# Substitutions in a minibinder against a tail tube protein

An aspartate sits on a strand amid the tyrosines and phenylalanines of this site on the target, a tail tube protein from a marine metagenome. The binder facing it was an 86-residue minibinder with three helices. All structures and outcomes described here were computed, so they are plausible predictions that no measurement has confirmed.

Target sequence: MFDISRYFRKGGNNSIEFKNGANLSYAGPSHTLVNSGTELDRWYVGEFMGAEYTITCDVDTNRKEVIKALTTASPNKANIVVYGRSNLGDDLLELEVVVTDSFFSLVAYPREQDDSTVIQGAKMIFSANYYKTLNEATAS

Starting binder: SREEEKKELEEFLEEIKKLMEELRKIVNNKEGKGIAEQLIAGMSKAIGDVEMQVDQDEDFQEYKEEVKFLFEVFEELRKKVKKALQ

Predicted complex (target, then binder):
Amino acid sequence: MFDISRYFRKGGNNSIEFKNGANLSYAGPSHTLVNSGTELDRWYVGEFMGAEYTITCDVDTNRKEVIKALTTASPNKANIVVYGRSNLGDDLLELEVVVTDSFFSLVAYPREQDDSTVIQGAKMIFSANYYKTLNEATAS
Amino acid sequence: SREEEKKELEEFLEEIKKLMEELRKIVNNKEGKGIAEQLIAGMSKAIGDVEMQVDQDEDFQEYKEEVKFLFEVFEELRKKVKKALQ
Repeated sequence: MFDISRYFRKGGNNSIEFKNGANLSYAGPSHTLVNSGTELDRWYVGEFMGAEYTITCDVDTNRKEVIKALTTASPNKANIVVYGRSNLGDDLLELEVVVTDSFFSLVAYPREQDDSTVIQGAKMIFSANYYKTLNEATAS
Repeated sequence: SREEEKKELEEFLEEIKKLMEELRKIVNNKEGKGIAEQLIAGMSKAIGDVEMQVDQDEDFQEYKEEVKFLFEVFEELRKKVKKALQ
């Protein structure tokens, strides 16, 4: 479950490498969608100011969704823009973002389906690139 | 098993503590600037993942205070490292 090598790649001569400098091409663990919301990802806003996500949701053969989203956060607020959504029918996920106690959280909720089908139990995974905070003002 | 998962988390927290000691050395030596920035970014993400796990899972509630304290220590060290590397 927890393994430090998921966050670092050892380079030659005791170096530690990240993909894209401070950016991490990160594949999060599998999540199961629940009606009360499923937190997909969390990160410290002191170190990062945003992330770019690709999120997939898989219910069954004809109910799949891939989402592209940009997020931005500070210690006081967060915002999300979904700029791409591809599915085979109805939209499956609603995404929300919040900052609590200096941590950004990305939460997924099931959307209402036109035929009243329940999609609780769908599987989700994401990949992300994180962007470093550049100005750590005194309000950090 | 649950006990194996707890042992893995405890070992992971110990690994994070070891990395914080490496960061402390960088403050004193000023070598490894590129490594320091990468360590800080990776540790920031790792601590966030641990916080998410202990918040979501009742069986891991006993680690919440340790993780919170670890983050506070990490943030103080992170600030010192970033200042030292200016």

Binder helix 2 ran across the site, placing K45 against that aspartate, target D41. Helix 1 covered target F2, I4, Y7 and F8, while helix 3 met target Y44, E47 and E136. Each variant was made from the running best, initially the starting binder, and compared with it.

## S44Y + E75L

The variant S44Y + E75L ranked worse. Binder S44 on helix 2 had rested against target E47, and binder E75 on helix 3 had hydrogen-bonded to target Y44. Tyrosine may have been too bulky, and leucine cannot make that hydrogen bond, but the variant had no reliable placement and the two effects could not be separated.

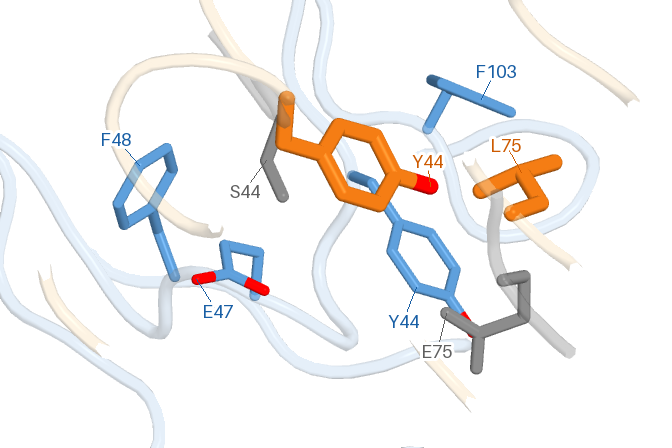
S44Y + E75L, with old side chains in gray, new ones in orange and target Y44, E47, F48 and F103 in blue. These views use one predicted model apiece and draw its polar contacts as dashes; the text goes by what most predictions agree on, which may be fewer bonds.

## M52D

M52D ranked worse than the starting binder. The helix 2 methionine had lain along target E39, L40, D41 and R42. Where the variant would sit was uncertain, but aspartate probably gave up that packing while bringing a negative charge toward the strand's acidic residues.

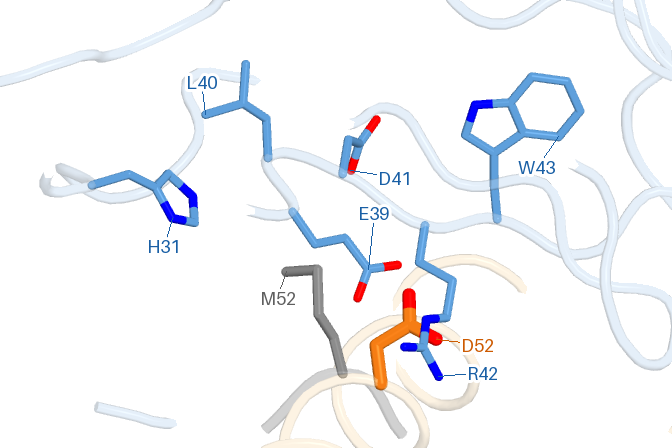
M52D laid onto the earlier design's pose, beside target E39, L40, D41 and R42.

## I40K

With I40K on helix 2, the design ranked worse. The isoleucine had only grazed target E47, and the variant could not be placed with confidence, so contacts did not explain the result.

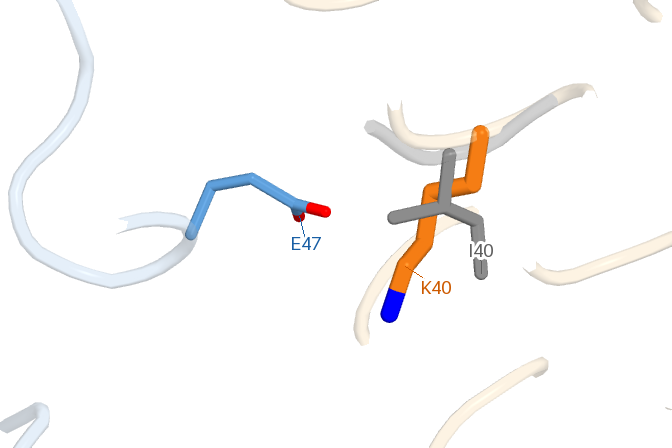
I40K near target E47.

## S44N

S44N also ranked worse, leaving the starting binder as the running best. No dependable arrangement emerged to show what became of the serine's contact with target E47. Together with the tyrosine variant, this suggested little room for a larger side chain.

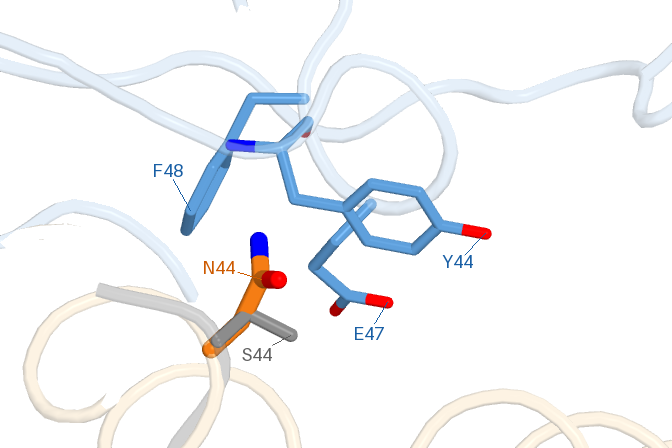
S44N superimposed on the earlier design's pose, with target Y44, E47 and F48.

## Q56N

Q56N ranked better and became the running best. The helix 2 glutamine had hardly reached target E39, whereas asparagine hydrogen-bonded to it. Neighboring binder D55 also gained packing against target R42. The shorter side chain apparently held its amide in a more useful position.

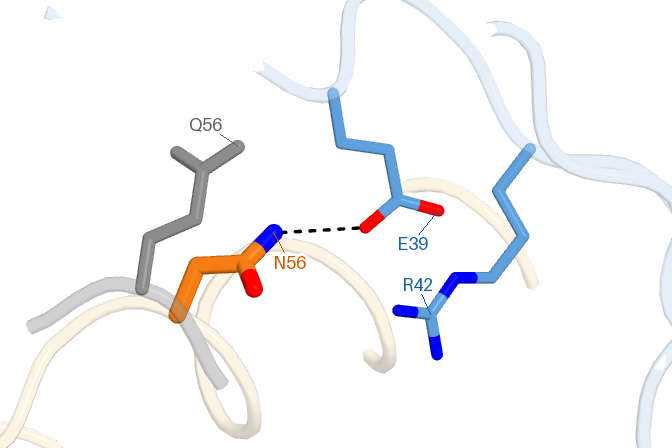
Q56N with target E39 and R42.

## K45E

The charge reversal K45E ranked far worse. The lysine had packed against target L24, Y26 and Y130, formed a salt bridge with target D41 and hydrogen-bonded to the backbone of target R42. The variant's placement was unreliable, but glutamate would be expected to repel D41 and could not donate that hydrogen bond.

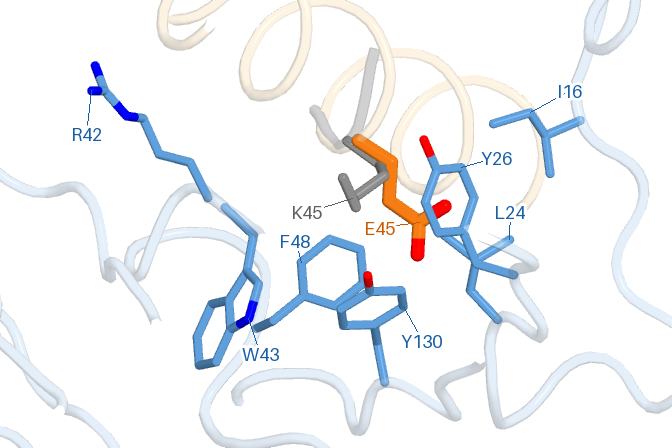
K45E laid onto the earlier design's pose, among target L24, Y26, R42 and Y130.

## G48A

G48A ranked far better and was carried forward with Q56N. Glycine had made scant contact with target R42 and F103, and alanine packed against both. Its methyl group probably filled a gap, and alanine's greater preference for helices may also have steadied helix 2.

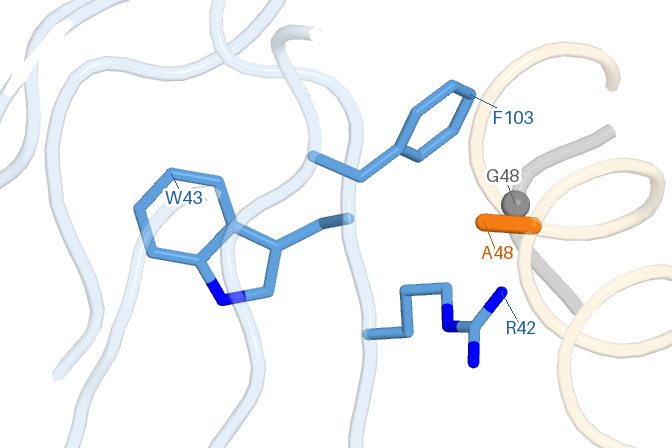
G48A facing target R42, W43 and F103.

## Q53D + R78K

Together, Q53D + R78K ranked worse. On helix 2, aspartate kept little of the glutamine's packing against target F2. On helix 3, lysine retained the arginine's salt bridge to target E47 but lost its contacts with target Y44, G46 and E136. Binder E75 also lost its hydrogen bond to target Y44, and binder K82 switched its salt bridge from target E47 to E136. Either substitution could have been responsible.

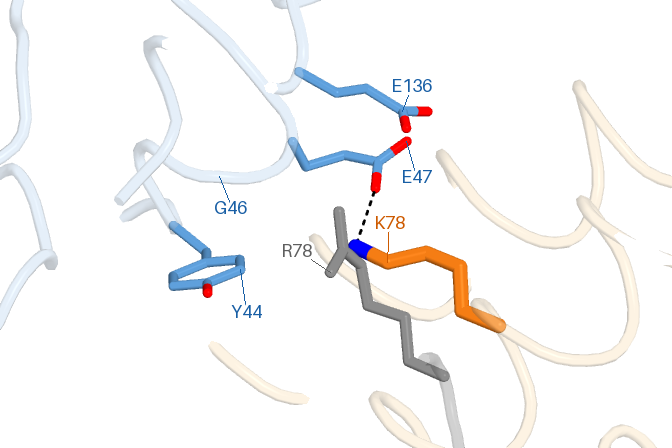
R78K with target Y44, G46, E47 and E136.

## E51S

E51S ranked better and joined the running best. The helix 2 glutamate had leaned on target F103, while serine hydrogen-bonded to target R42. Binder A48 gained packing against target W43, and binder K82 a salt bridge with target E136. The smaller residue may have let the helix settle closer, outweighing a new approach between the like charges of binder E37 and target E47.

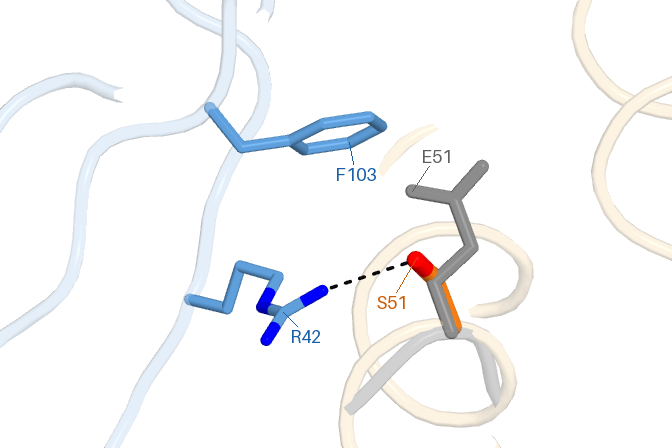
E51S beside target R42 and F103.

## E8W + Q38L

E8W + Q38L ranked about the same and was not kept. On helix 1, tryptophan packed against target M1, which the glutamate had only brushed. On helix 2, leucine loosened the glutamine's contact with target F18, and binder A41 lost its packing against target F48. Gains and losses may have canceled.

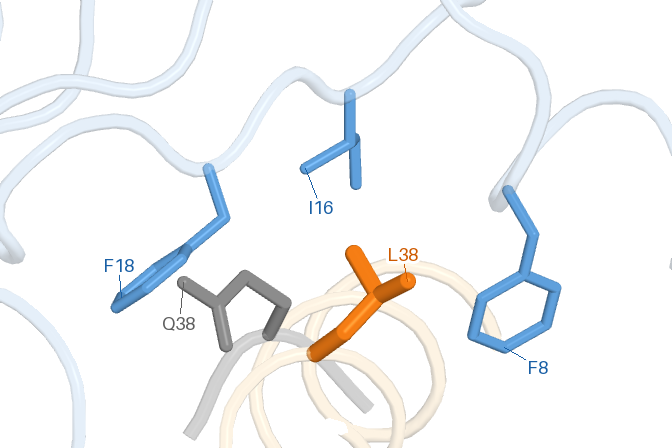
Q38L near target F8, I16 and F18.

## A41S

A41S left the ranking essentially unchanged, so alanine stayed. This helix 2 residue had packed against target F18 and F48. Serine kept the F48 contact and hydrogen-bonded to target E47, apparently an even trade for the lost aromatic packing.

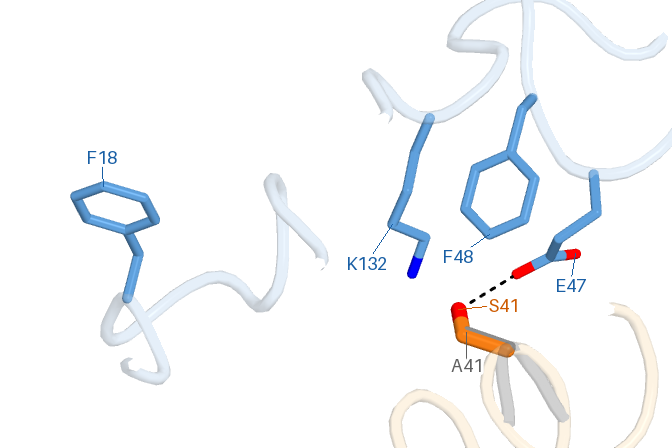
A41S among target F18, E47, F48 and K132.

## M43I + S44A

The helix 2 pair M43I + S44A ranked better, and both substitutions were carried forward. Direct contacts changed little: isoleucine skimmed target F8 as methionine had, and alanine rested on target E47 as serine had. Elsewhere, binder F74 gained packing against target Y44. Binder E37 exchanged its salt bridge with target K132 for a backbone hydrogen bond and was no longer close to target E47. A small, helix-favoring alanine fitted the earlier hints of limited room, but neither substitution was tested alone.

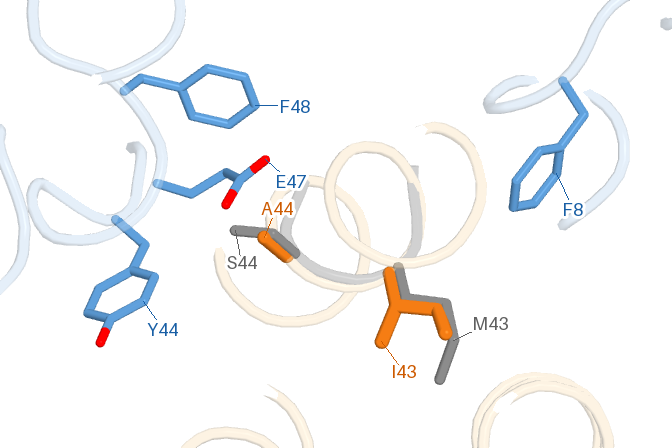
M43I + S44A with target F8, Y44, E47 and F48.

## Q38F

Q38F ranked roughly level with the running best and was set aside. Phenylalanine packed against target F8 in place of the glutamine's partner, target F18, and binder E37 lost its backbone hydrogen bond to target K132. As in the leucine variant, a more hydrophobic residue here brought no evident benefit.

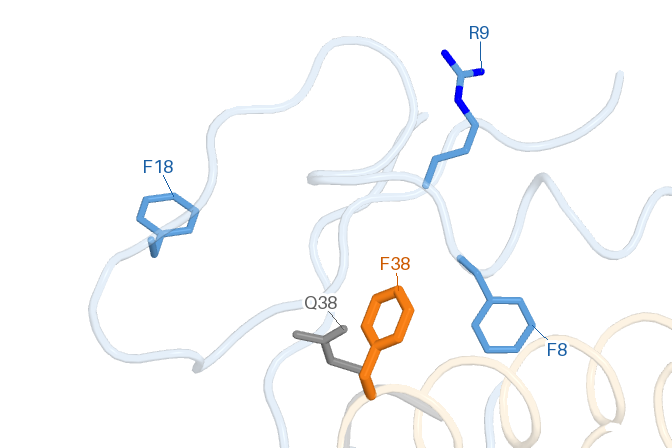
Q38F beside target F8, R9 and F18.

## A46G

The ranking hardly moved with A46G, and the helix 2 alanine was retained. Glycine gave up most of the contact with target Y7, and binder E75 lost packing against target Y44. New contacts may have compensated, as binder I16 met target I4 and binder E37 formed a salt bridge with target K132.

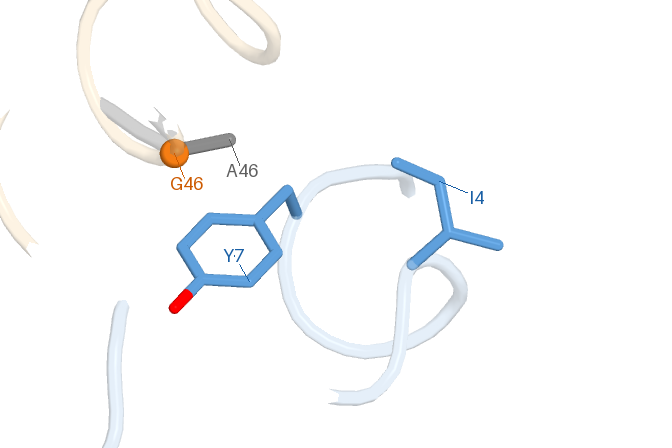
A46G near target I4 and Y7.

## I43V + R78K

I43V + R78K ranked worse. Valine, like isoleucine, made only marginal contact with target F8. Lysine preserved the hydrogen bond to the backbone of target G46 and the salt bridges with target E47 and E136, but lacked arginine's packing against target Y44 and E47. Binder K82 also lost its salt bridge to target E47. Both variants containing R78K ranked worse, suggesting that arginine's broad, flat end mattered beyond its charge, although each carried another substitution.

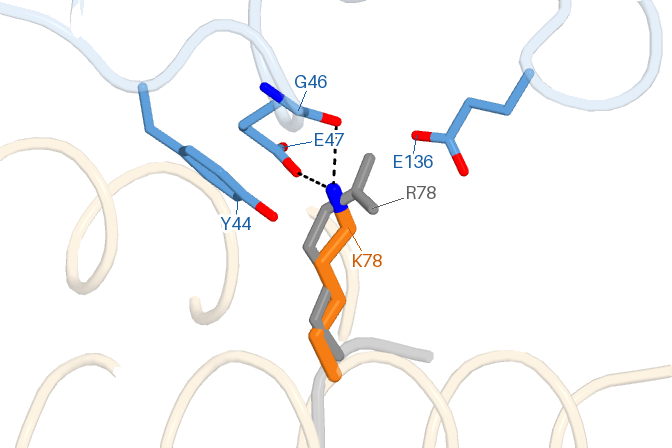
R78K facing target Y44, G46, E47 and E136.

## L39R

L39R ranked about the same and was not adopted. The helix 2 leucine had packed against target F8, which arginine scarcely reached. Binder E37 traded its backbone hydrogen bond with target K132 for a salt bridge, and binder E75 lost packing against target Y44. The leucine's contact therefore seemed dispensable.

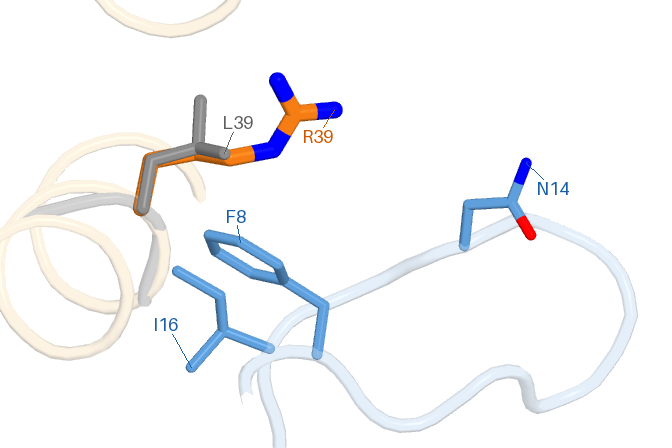
L39R with target F8, N14 and I16.

## Q56N + G48A + E51S + M43I + S44A

The overall best design carried these five substitutions, all on helix 2. It ranked far better than the starting binder, and its interface was predicted with confidence.

Final binder: SREEEKKELEEFLEEIKKLMEELRKIVNNKEGKGIAEQLIAGIAKAIADVSMQVDNDEDFQEYKEEVKFLFEVFEELRKKVKKALQ

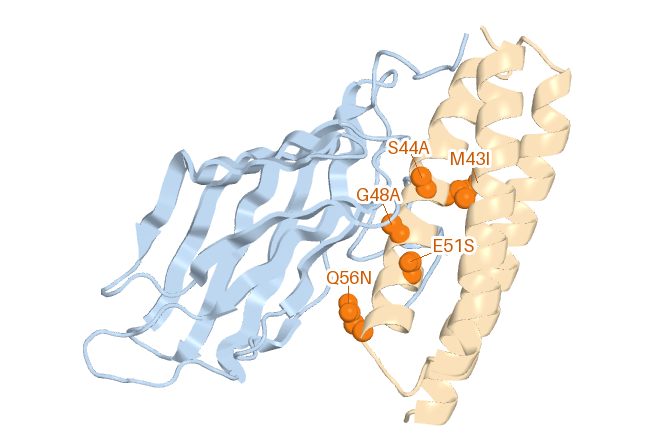
The final complex, with the target in pale blue, the binder in pale orange and the side chains changed from the start as orange spheres.

## What this target wants from a binder

The predictions favored a central helix anchored by lysine at binder position 45, pairing with target D41, and methionine at 52, lying along target E39 to R42. Around them, compact side chains fared best: alanine at binder 48 against target R42 and F103, serine at 51 bonding to target R42, and asparagine at 56 bonding to target E39. Alanine at binder 44 was favored in combination with isoleucine at 43.

On the flanks, the modelled interface used binder L9, F12 and L19 to cover the target's hydrophobic N-terminal patch, and binder F71 and F74 against target Y44, though none of these was varied. Binder E75 hydrogen-bonded to that tyrosine, while binder R78 and K82 paired with target E47 and E136.

The predictions argued against acidic residues at binder 45 or 52, lysine at 40, larger side chains at 44 and, less certainly, lysine at 78. Changes tried at binder 8, 38, 39, 41 and 46 made little difference. The largest predicted gain came from adding a single methyl group at binder 48, in the middle of the interface.